Nanobody variants against a LexA family protein

The surface this nanobody covers, on a LexA family protein from Pseudomonadaceae, is a largely hydrophobic patch of strands bordered by loops rich in charged residues. Every structure and binding outcome here is computed, and none is measured.

The target sequence is: MLTQLPHLSLSQIPLPLQLCKLKAGFPSPALDYVEDRLTLNDVVKLDPRYCYLCQIDGDSMIDFGIHPGDVAVISRKEPARPGKIVVISIDGQNTLKLLSEDDHGPVLLAGNSAYKPIRPGDGEEWVFHGVLIACTRLF

The starting nanobody, 117 residues long, is: QLQLVESGGGLVQAGGSMRLSCAASGSISGYYMGWHRQAPGKQRELVAAIRNSRTNYDDSVKGRFTISRDNTKNTVYLQMNSLKVEDTAVYYCARLVFGNWELNAYWGQGTQVTVSS

Predicted structure:
Amino acid sequence: MLTQLPHLSLSQIPLPLQLCKLKAGFPSPALDYVEDRLTLNDVVKLDPRYCYLCQIDGDSMIDFGIHPGDVAVISRKEPARPGKIVVISIDGQNTLKLLSEDDHGPVLLAGNSAYKPIRPGDGEEWVFHGVLIACTRLF
Amino acid sequence: QLQLVESGGGLVQAGGSMRLSCAASGSISGYYMGWHRQAPGKQRELVAAIRNSRTNYDDSVKGRFTISRDNTKNTVYLQMNSLKVEDTAVYYCARLVFGNWELNAYWGQGTQVTVSS
């Protein structure tokens, strides 16, 4: 389940990119700093003409590291291809699914074993709303 | 990688009939399959689409063209009757799961249909 976040404005403030790799756990004594200035738009390759934000409200994609409360960046310009996570409406409910295919045609998969694969039924309309290109989490 | 191969195009007199075929290298079951056409100097436009039992047609061809499919042969057909000179175009087969045809579909190479008066 997804909620599109209205009235969001994306940051234009460039931030330095550190090239050092942070390891979880013990601090690294090495500190490398390369002066590059990037906006958040640059990091996520976001184009505000074609992208929008959704808040994740559900656990169907947890195996992909997508958790309730995360903010997803969705692109309307990215082509939907097998292997992409897509925003799709099924019976009026917006959800995230992995687009896949097999010998029997297209299939939508969850990233959670509690959810069954979905195939297009006769008379069922899948409405495409874009491809997930980034996911952010506040702590 | 999916391949779509169109065949059956050629020259036909106005008022005549022609059937186009599109052979797919993989399953067409569960996908939207479509025929599009592009006349010289025009944008490519949807002519007909089919998924399962549902069909959709552009108004300019309704009643004259019929889209059909054979899932066992992974083939889609376009039966074109009462052809007009305005139907002259390159006809493309496409396969789509959902969304915009131009962005999300796989496309064939096209077959020329020429209708002479």

Numbering runs sequentially along each chain and follows no antibody scheme. At the start, the binder's CDR3 lays F98 against target A80, V86, I88, L99, W126 and F128, while binder L103, N104 and Y106 follow the target loop from K77 to R81. Binder Y31 and R95 share target E101, through a hydrogen bond and a salt bridge respectively, and binder R51 bonds to the backbone of target E124. Each variant is made from the best design so far, the reference, and compared with it. All changes are in the binder.

Given G to D at position 99, in CDR3, the variant is expected to fall far short of the reference in binding. G99 only grazes target F128, and the variant has no reliable placement on the target. So slight a contact does not explain the loss, though the aspartate may disturb this version of the loop.

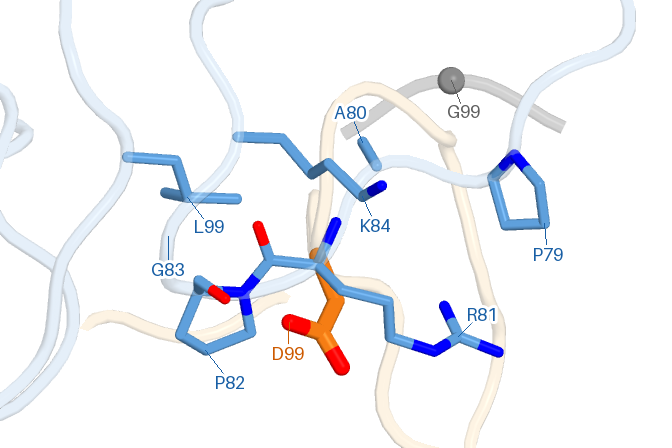
G to D at position 99 on the reference pose, with the old residue gray, the new one orange, and target P79 to K84 and L99 blue. In every panel, a dashed line is a polar contact in that particular model; the description keeps to bonds found in a majority of the models.

Following Y to R at position 31, in CDR1, the target is predicted to be bound far worse. The tyrosine hydrogen-bonds to target E101 and rests on G105 and P106, whereas the arginine variant finds no convincing pose. Arginine could in principle pair with the glutamate, so I suspect the ring's fit matters more than charge.

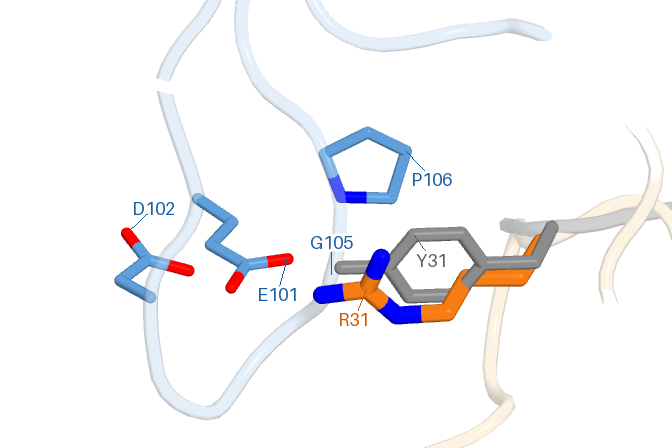
Y to R at position 31, overlaid on the reference pose beside target E101, D102, G105 and P106.

The computed verdict on N to D at position 52 with S to G at position 53, both in CDR2, is greatly reduced binding. N52 brushes target D122, S53 has no lasting contact, and the variant cannot be placed with confidence. Repulsion from D122 is plausible, but so is a loop loosened by glycine.

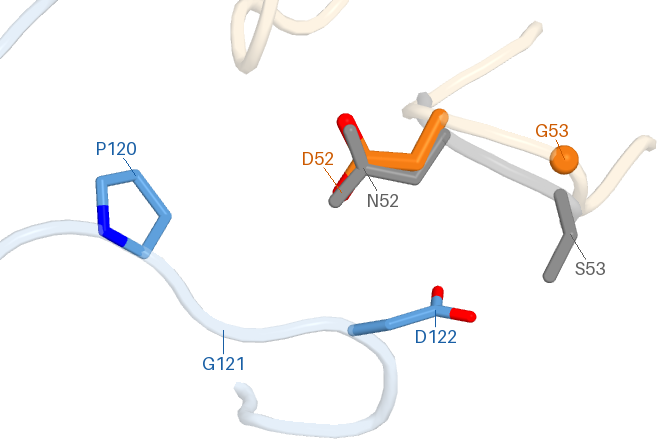
N to D at position 52 and S to G at position 53, overlaid on the reference pose near target P120, G121 and D122.

Introducing A to V at position 105, in CDR3, sharply lowers predicted affinity. The alanine scarcely reaches target R81, and with valine the binding geometry becomes uncertain. The contacts offer little explanation for so large an effect.

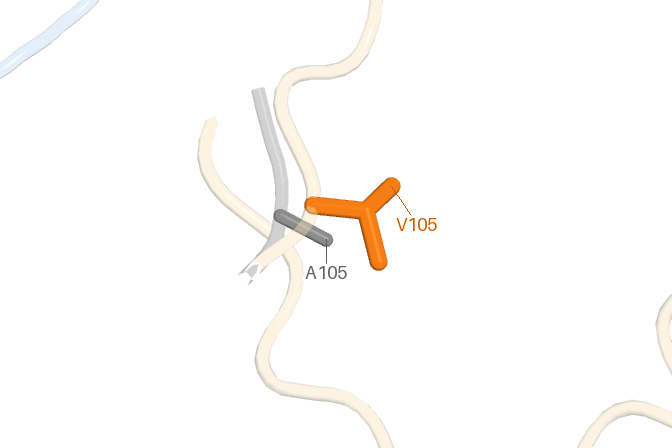
A to V at position 105, overlaid on the reference pose, with no target residue close enough to draw.

The expected effect on affinity of F to N at position 98 with G to S at position 99 is strongly detrimental. F98 sits amid the hydrophobic patch, G99 is at its margin, and no dependable complex emerges once they are replaced. A small polar amide seems a poor substitute for that ring, although the serine may contribute.

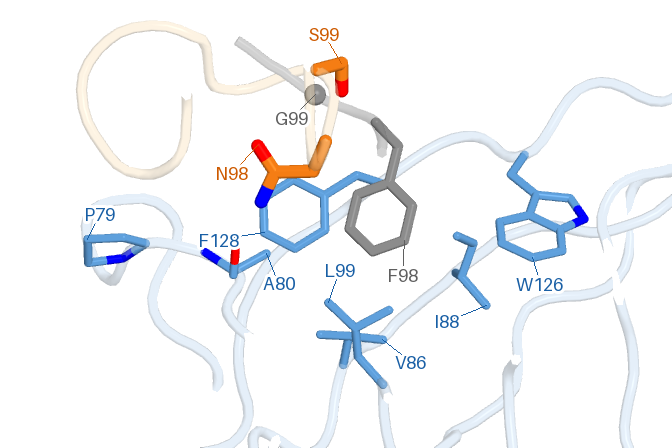
F to N at position 98 and G to S at position 99, overlaid on the reference pose by target V86, I88, L99, W126 and F128.

Given A to T at position 105, the variant is expected to bind far less well than the reference. Again a glancing contact with target R81 gives way to an unresolved pose. Threonine and valine both branch at the beta carbon, which suggests that the base of CDR3 accommodates that shape poorly.

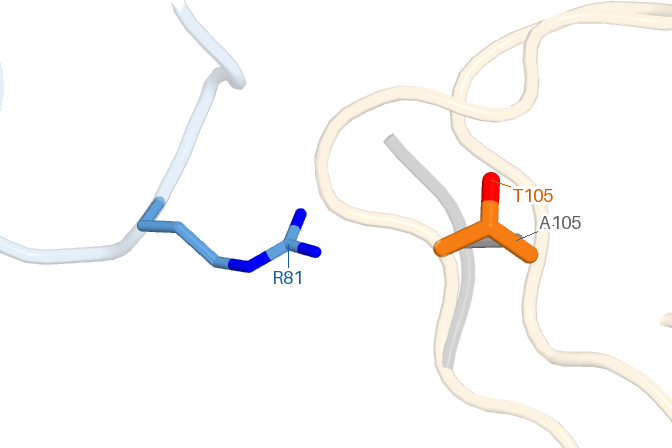
A to T at position 105, overlaid on the reference pose next to target R81.

Following V to F at position 97, in CDR3, the target is predicted to be bound better than by the reference. Valine touches target P106 and W126; phenylalanine keeps P106, leaves W126 and reaches P82, L99 and E101. The larger ring probably fills this edge of the patch more fully. Elsewhere, binder N100 picks up target V127 and binder W101 picks up R76 and F128, while binder F98 loses A80. This variant becomes the reference.

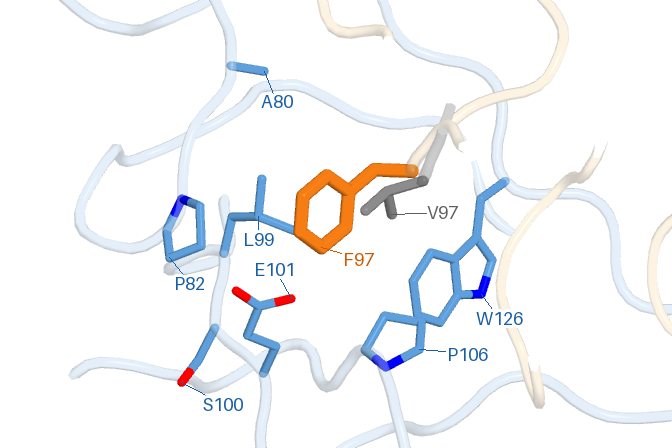
V to F at position 97, among target P82, L99, E101, P106 and W126.

For N to D at position 52 with F to S at position 97, the modelled verdict is much weaker binding. The variant has no trustworthy pose. Serine is presumably too small to replace the ring's packing, but D52, near target D122, also appeared in an earlier losing pair, so the blame cannot be assigned.

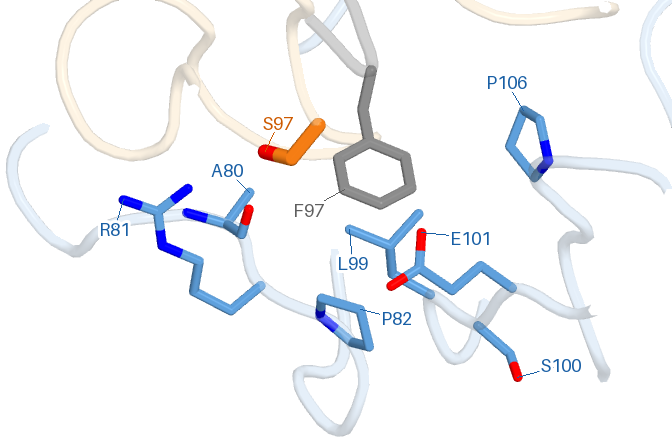
F to S at position 97, overlaid on the reference pose with target P82, L99, E101 and P106.

Introducing Y to M at position 31 and N to F at position 104 greatly lowers predicted affinity. In the reference, N104 of CDR3 lies against target P79 and A80, hydrogen-bonds to the A80 backbone, and uses its own backbone to bond with R81. The variant's placement is unclear. Phenylalanine cannot supply an amide's hydrogen bonds, nor methionine the tyrosine's bond to target E101, so either could be responsible.

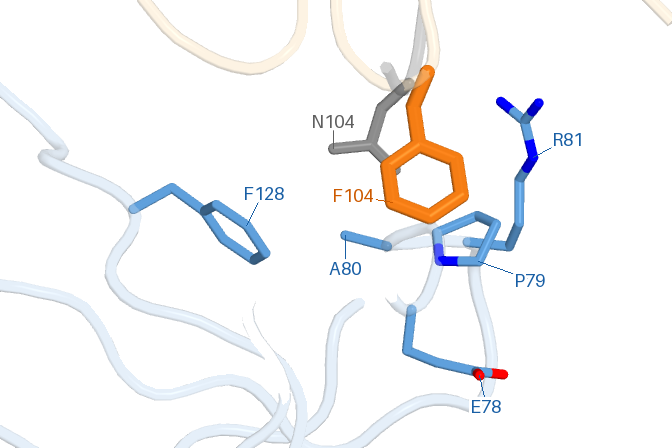
N to F at position 104, overlaid on the reference pose beside target E78 to R81 and F128.

The predicted effect of Y to T at position 31 with Y to L at position 106 is very detrimental to affinity. Y106, at the end of CDR3, only skims target R81, while Y31 is well engaged with E101, G105 and P106. Shortening residue 31 seems the likelier cause, but the changes come together and leave no reliable pose to inspect.

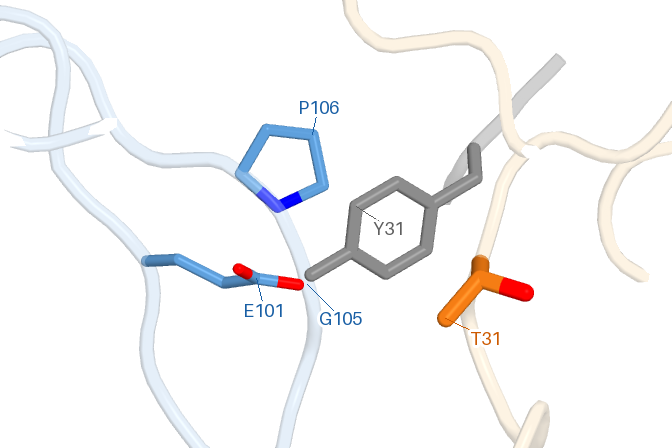
Y to T at position 31, with target E101, G105 and P106.

Given F to Y at position 98, the variant is expected to fall far below the reference in binding. The phenylalanine nestles against target I88, L99, W126 and F128, and adding just a hydroxyl leaves the complex ill defined. I infer that this greasy site lacks either the room or a hydrogen-bonding partner for it.

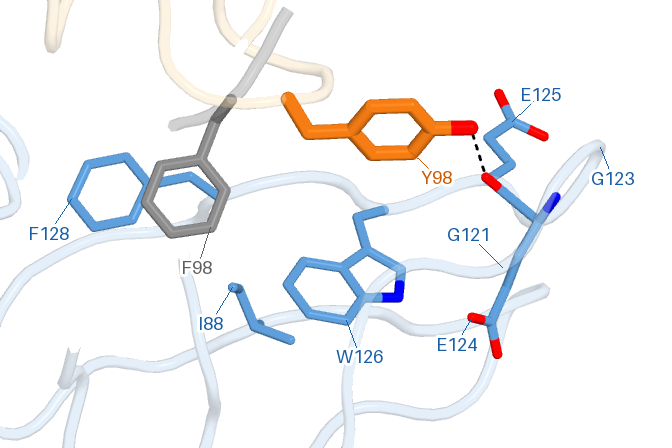
F to Y at position 98, with target I88, E124, E125, W126 and F128.

Following N to Y at position 52 and W to Q at position 101, the target is predicted to be bound about as well as before. Y52 turns light contact with target P120, G121 and D122 into real packing and hydrogen-bonds to the P120 backbone. In CDR3, Q101 keeps the tryptophan's contact with target F128 but loses R76. A gain and a loss may cancel, or neither may matter much. The reference stays.

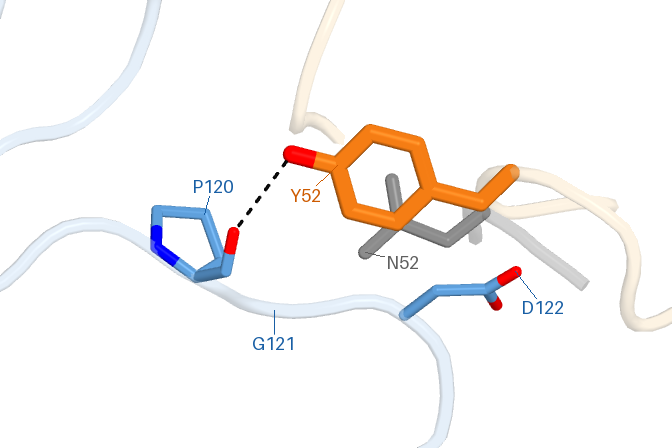
N to Y at position 52, beside target P120, G121 and D122.

The computed verdict on Y to R at position 31 with F to S at position 98 is severely reduced binding. The rings that meet target P106 and the hydrophobic strands are both gone, and no credible pose remains. R31 was already damaging alone, so this says little about the serine itself.

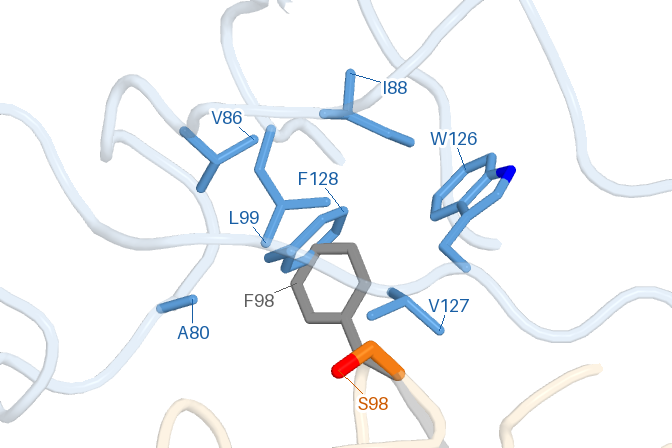
F to S at position 98, with target A80, V86, I88, L99, W126 and F128.

Introducing L to G at position 96 and G to D at position 99, both in CDR3, greatly raises predicted affinity. Neither position holds a steady target contact before or after, but their neighbours shift. Binder F98 regains target A80, and binder L103 gains P79 and F128. Binder N100 gives up V127 and its bond to the F128 backbone, and binder W101 leaves R76.

This variant becomes the reference. The same aspartate was harmful in the starting design, so its effect appears to depend on the surrounding loop, which now carries G96 and F97. Perhaps relocating the glycine lets CDR3 settle differently, but neither new change can be credited alone.

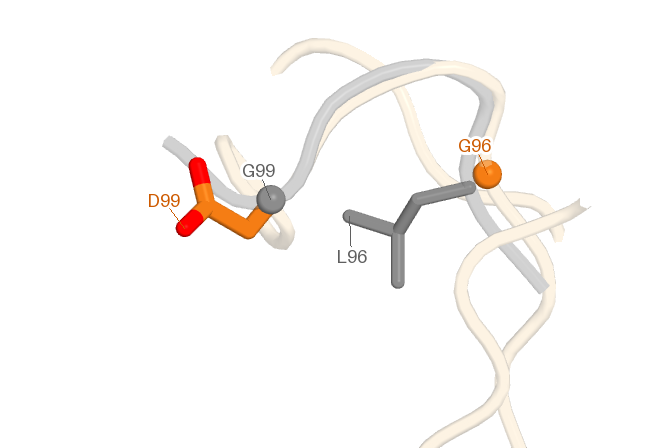
L to G at position 96 and G to D at position 99, with no target residue near enough to draw.

The expected effect on affinity of F to L at position 98 is strongly detrimental. Leucine still meets target I88, W126 and F128 but misses A80 and L99. Binder R51 loses its bond to the target E124 backbone and binder N100 comes off F128, although binder S53 gains a hydrogen bond to D122. Hydrophobicity alone seems insufficient without the reach and flat face of the ring.

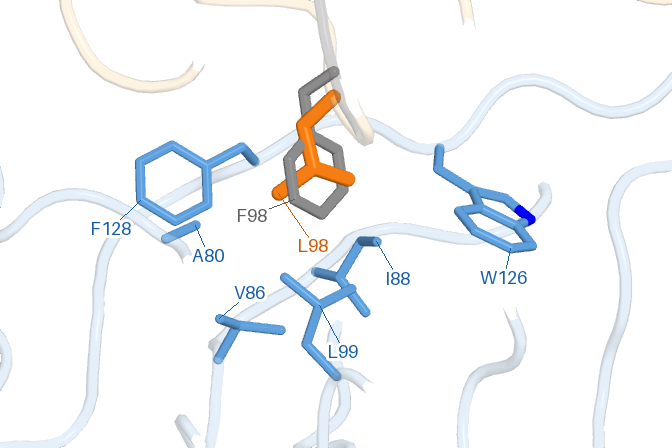
F to L at position 98, among target A80, V86, I88, L99, W126 and F128.

Given S to K at position 27, in CDR1, and S to D at position 53, the variant is expected to roughly equal the reference in binding. S27 grazes target D103, H104 and G105, while lysine grazes only D103 and forms no salt bridge. Position 53 loses its faint contact with target D122, and binder D99 comes near the like charge of E125. Both changed positions look peripheral, and neither change is kept.

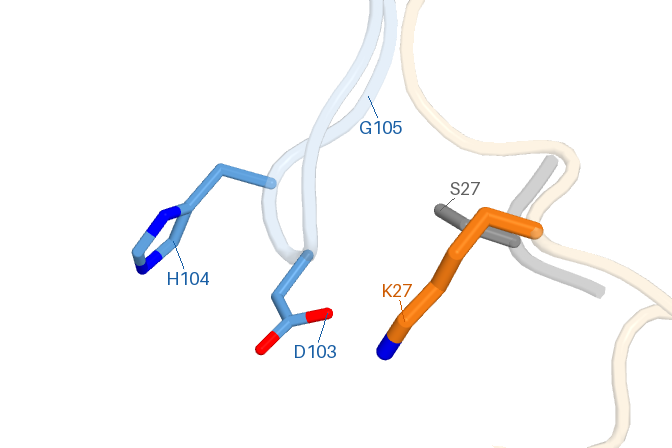
S to K at position 27, near target D103, H104 and G105.

For Y to F at position 32, in CDR1, with N to F at position 104, the modelled verdict is much weaker binding. Removing the hydroxyl of Y32 removes its hydrogen bond to target E125. F104 lies against target P79, A80 and F128 and keeps its backbone bond to R81, but the bond to the A80 backbone is gone. Binder R51, N100 and L103 also lose their holds on target E124, F128 and K77, respectively. Extra packing apparently cannot repay these losses, though the two changes are not separated.

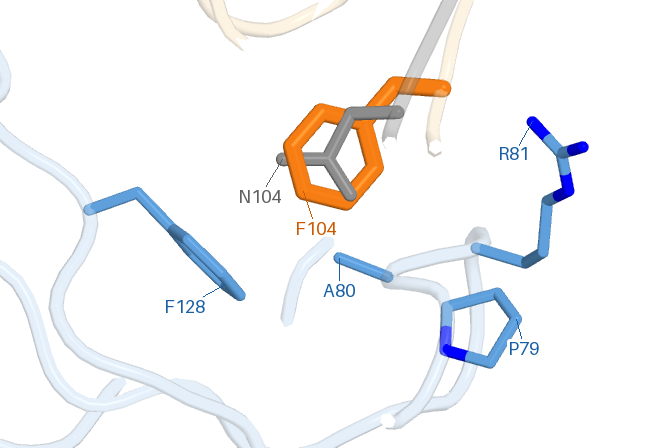
N to F at position 104, with target P79, A80, R81 and F128.

The best design overall carries L to G at position 96, V to F at position 97 and G to D at position 99. It is predicted to bind far better than the start, with a confidently modelled interface.

Its sequence is: QLQLVESGGGLVQAGGSMRLSCAASGSISGYYMGWHRQAPGKQRELVAAIRNSRTNYDDSVKGRFTISRDNTKNTVYLQMNSLKVEDTAVYYCARGFFDNWELNAYWGQGTQVTVSS

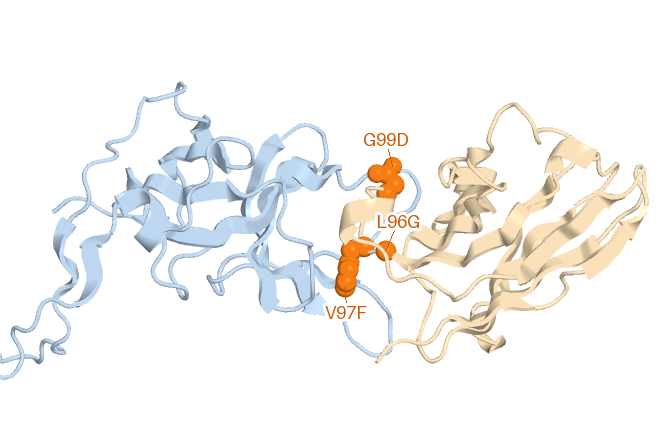
The whole final complex, with the target pale blue, the binder pale orange and the side chains that differ from the start as orange spheres.

What the predictions favor against this target is a pair of phenylalanines in CDR3. Binder F97 covers target P82, L99, E101 and P106, and binder F98 covers A80, I88, L99, W126 and F128. Position 98 is exacting, since even tyrosine and leucine fare badly. The pair does best flanked by G96 and D99, which probably act together through loop shape. Binder N100 and L103 extend the packing over target F128, with L103 also covering K77 to P79.

Around this core, the predictions favor polar partners for the target's charged side chains and exposed backbone. Binder Y31 and R95 engage target E101, binder Y32 and R54 engage E125, and binder R51 bonds to the E124 backbone. Binder N104 and Y106 hold target A80 and R81. Of these binder residues, only Y31 is tested by a lone change, so the others rest on contacts or paired changes.

The predictions argue against arginine at position 31, a smaller or more polar residue at 98 and beta branching at 105, and less certainly against aspartate at 52 or removing the hydrogen-bonding groups at 32 and 104. Positions 27, 53 and 101, and tyrosine at 52, offer some latitude, but with no expected gain in the combinations tried.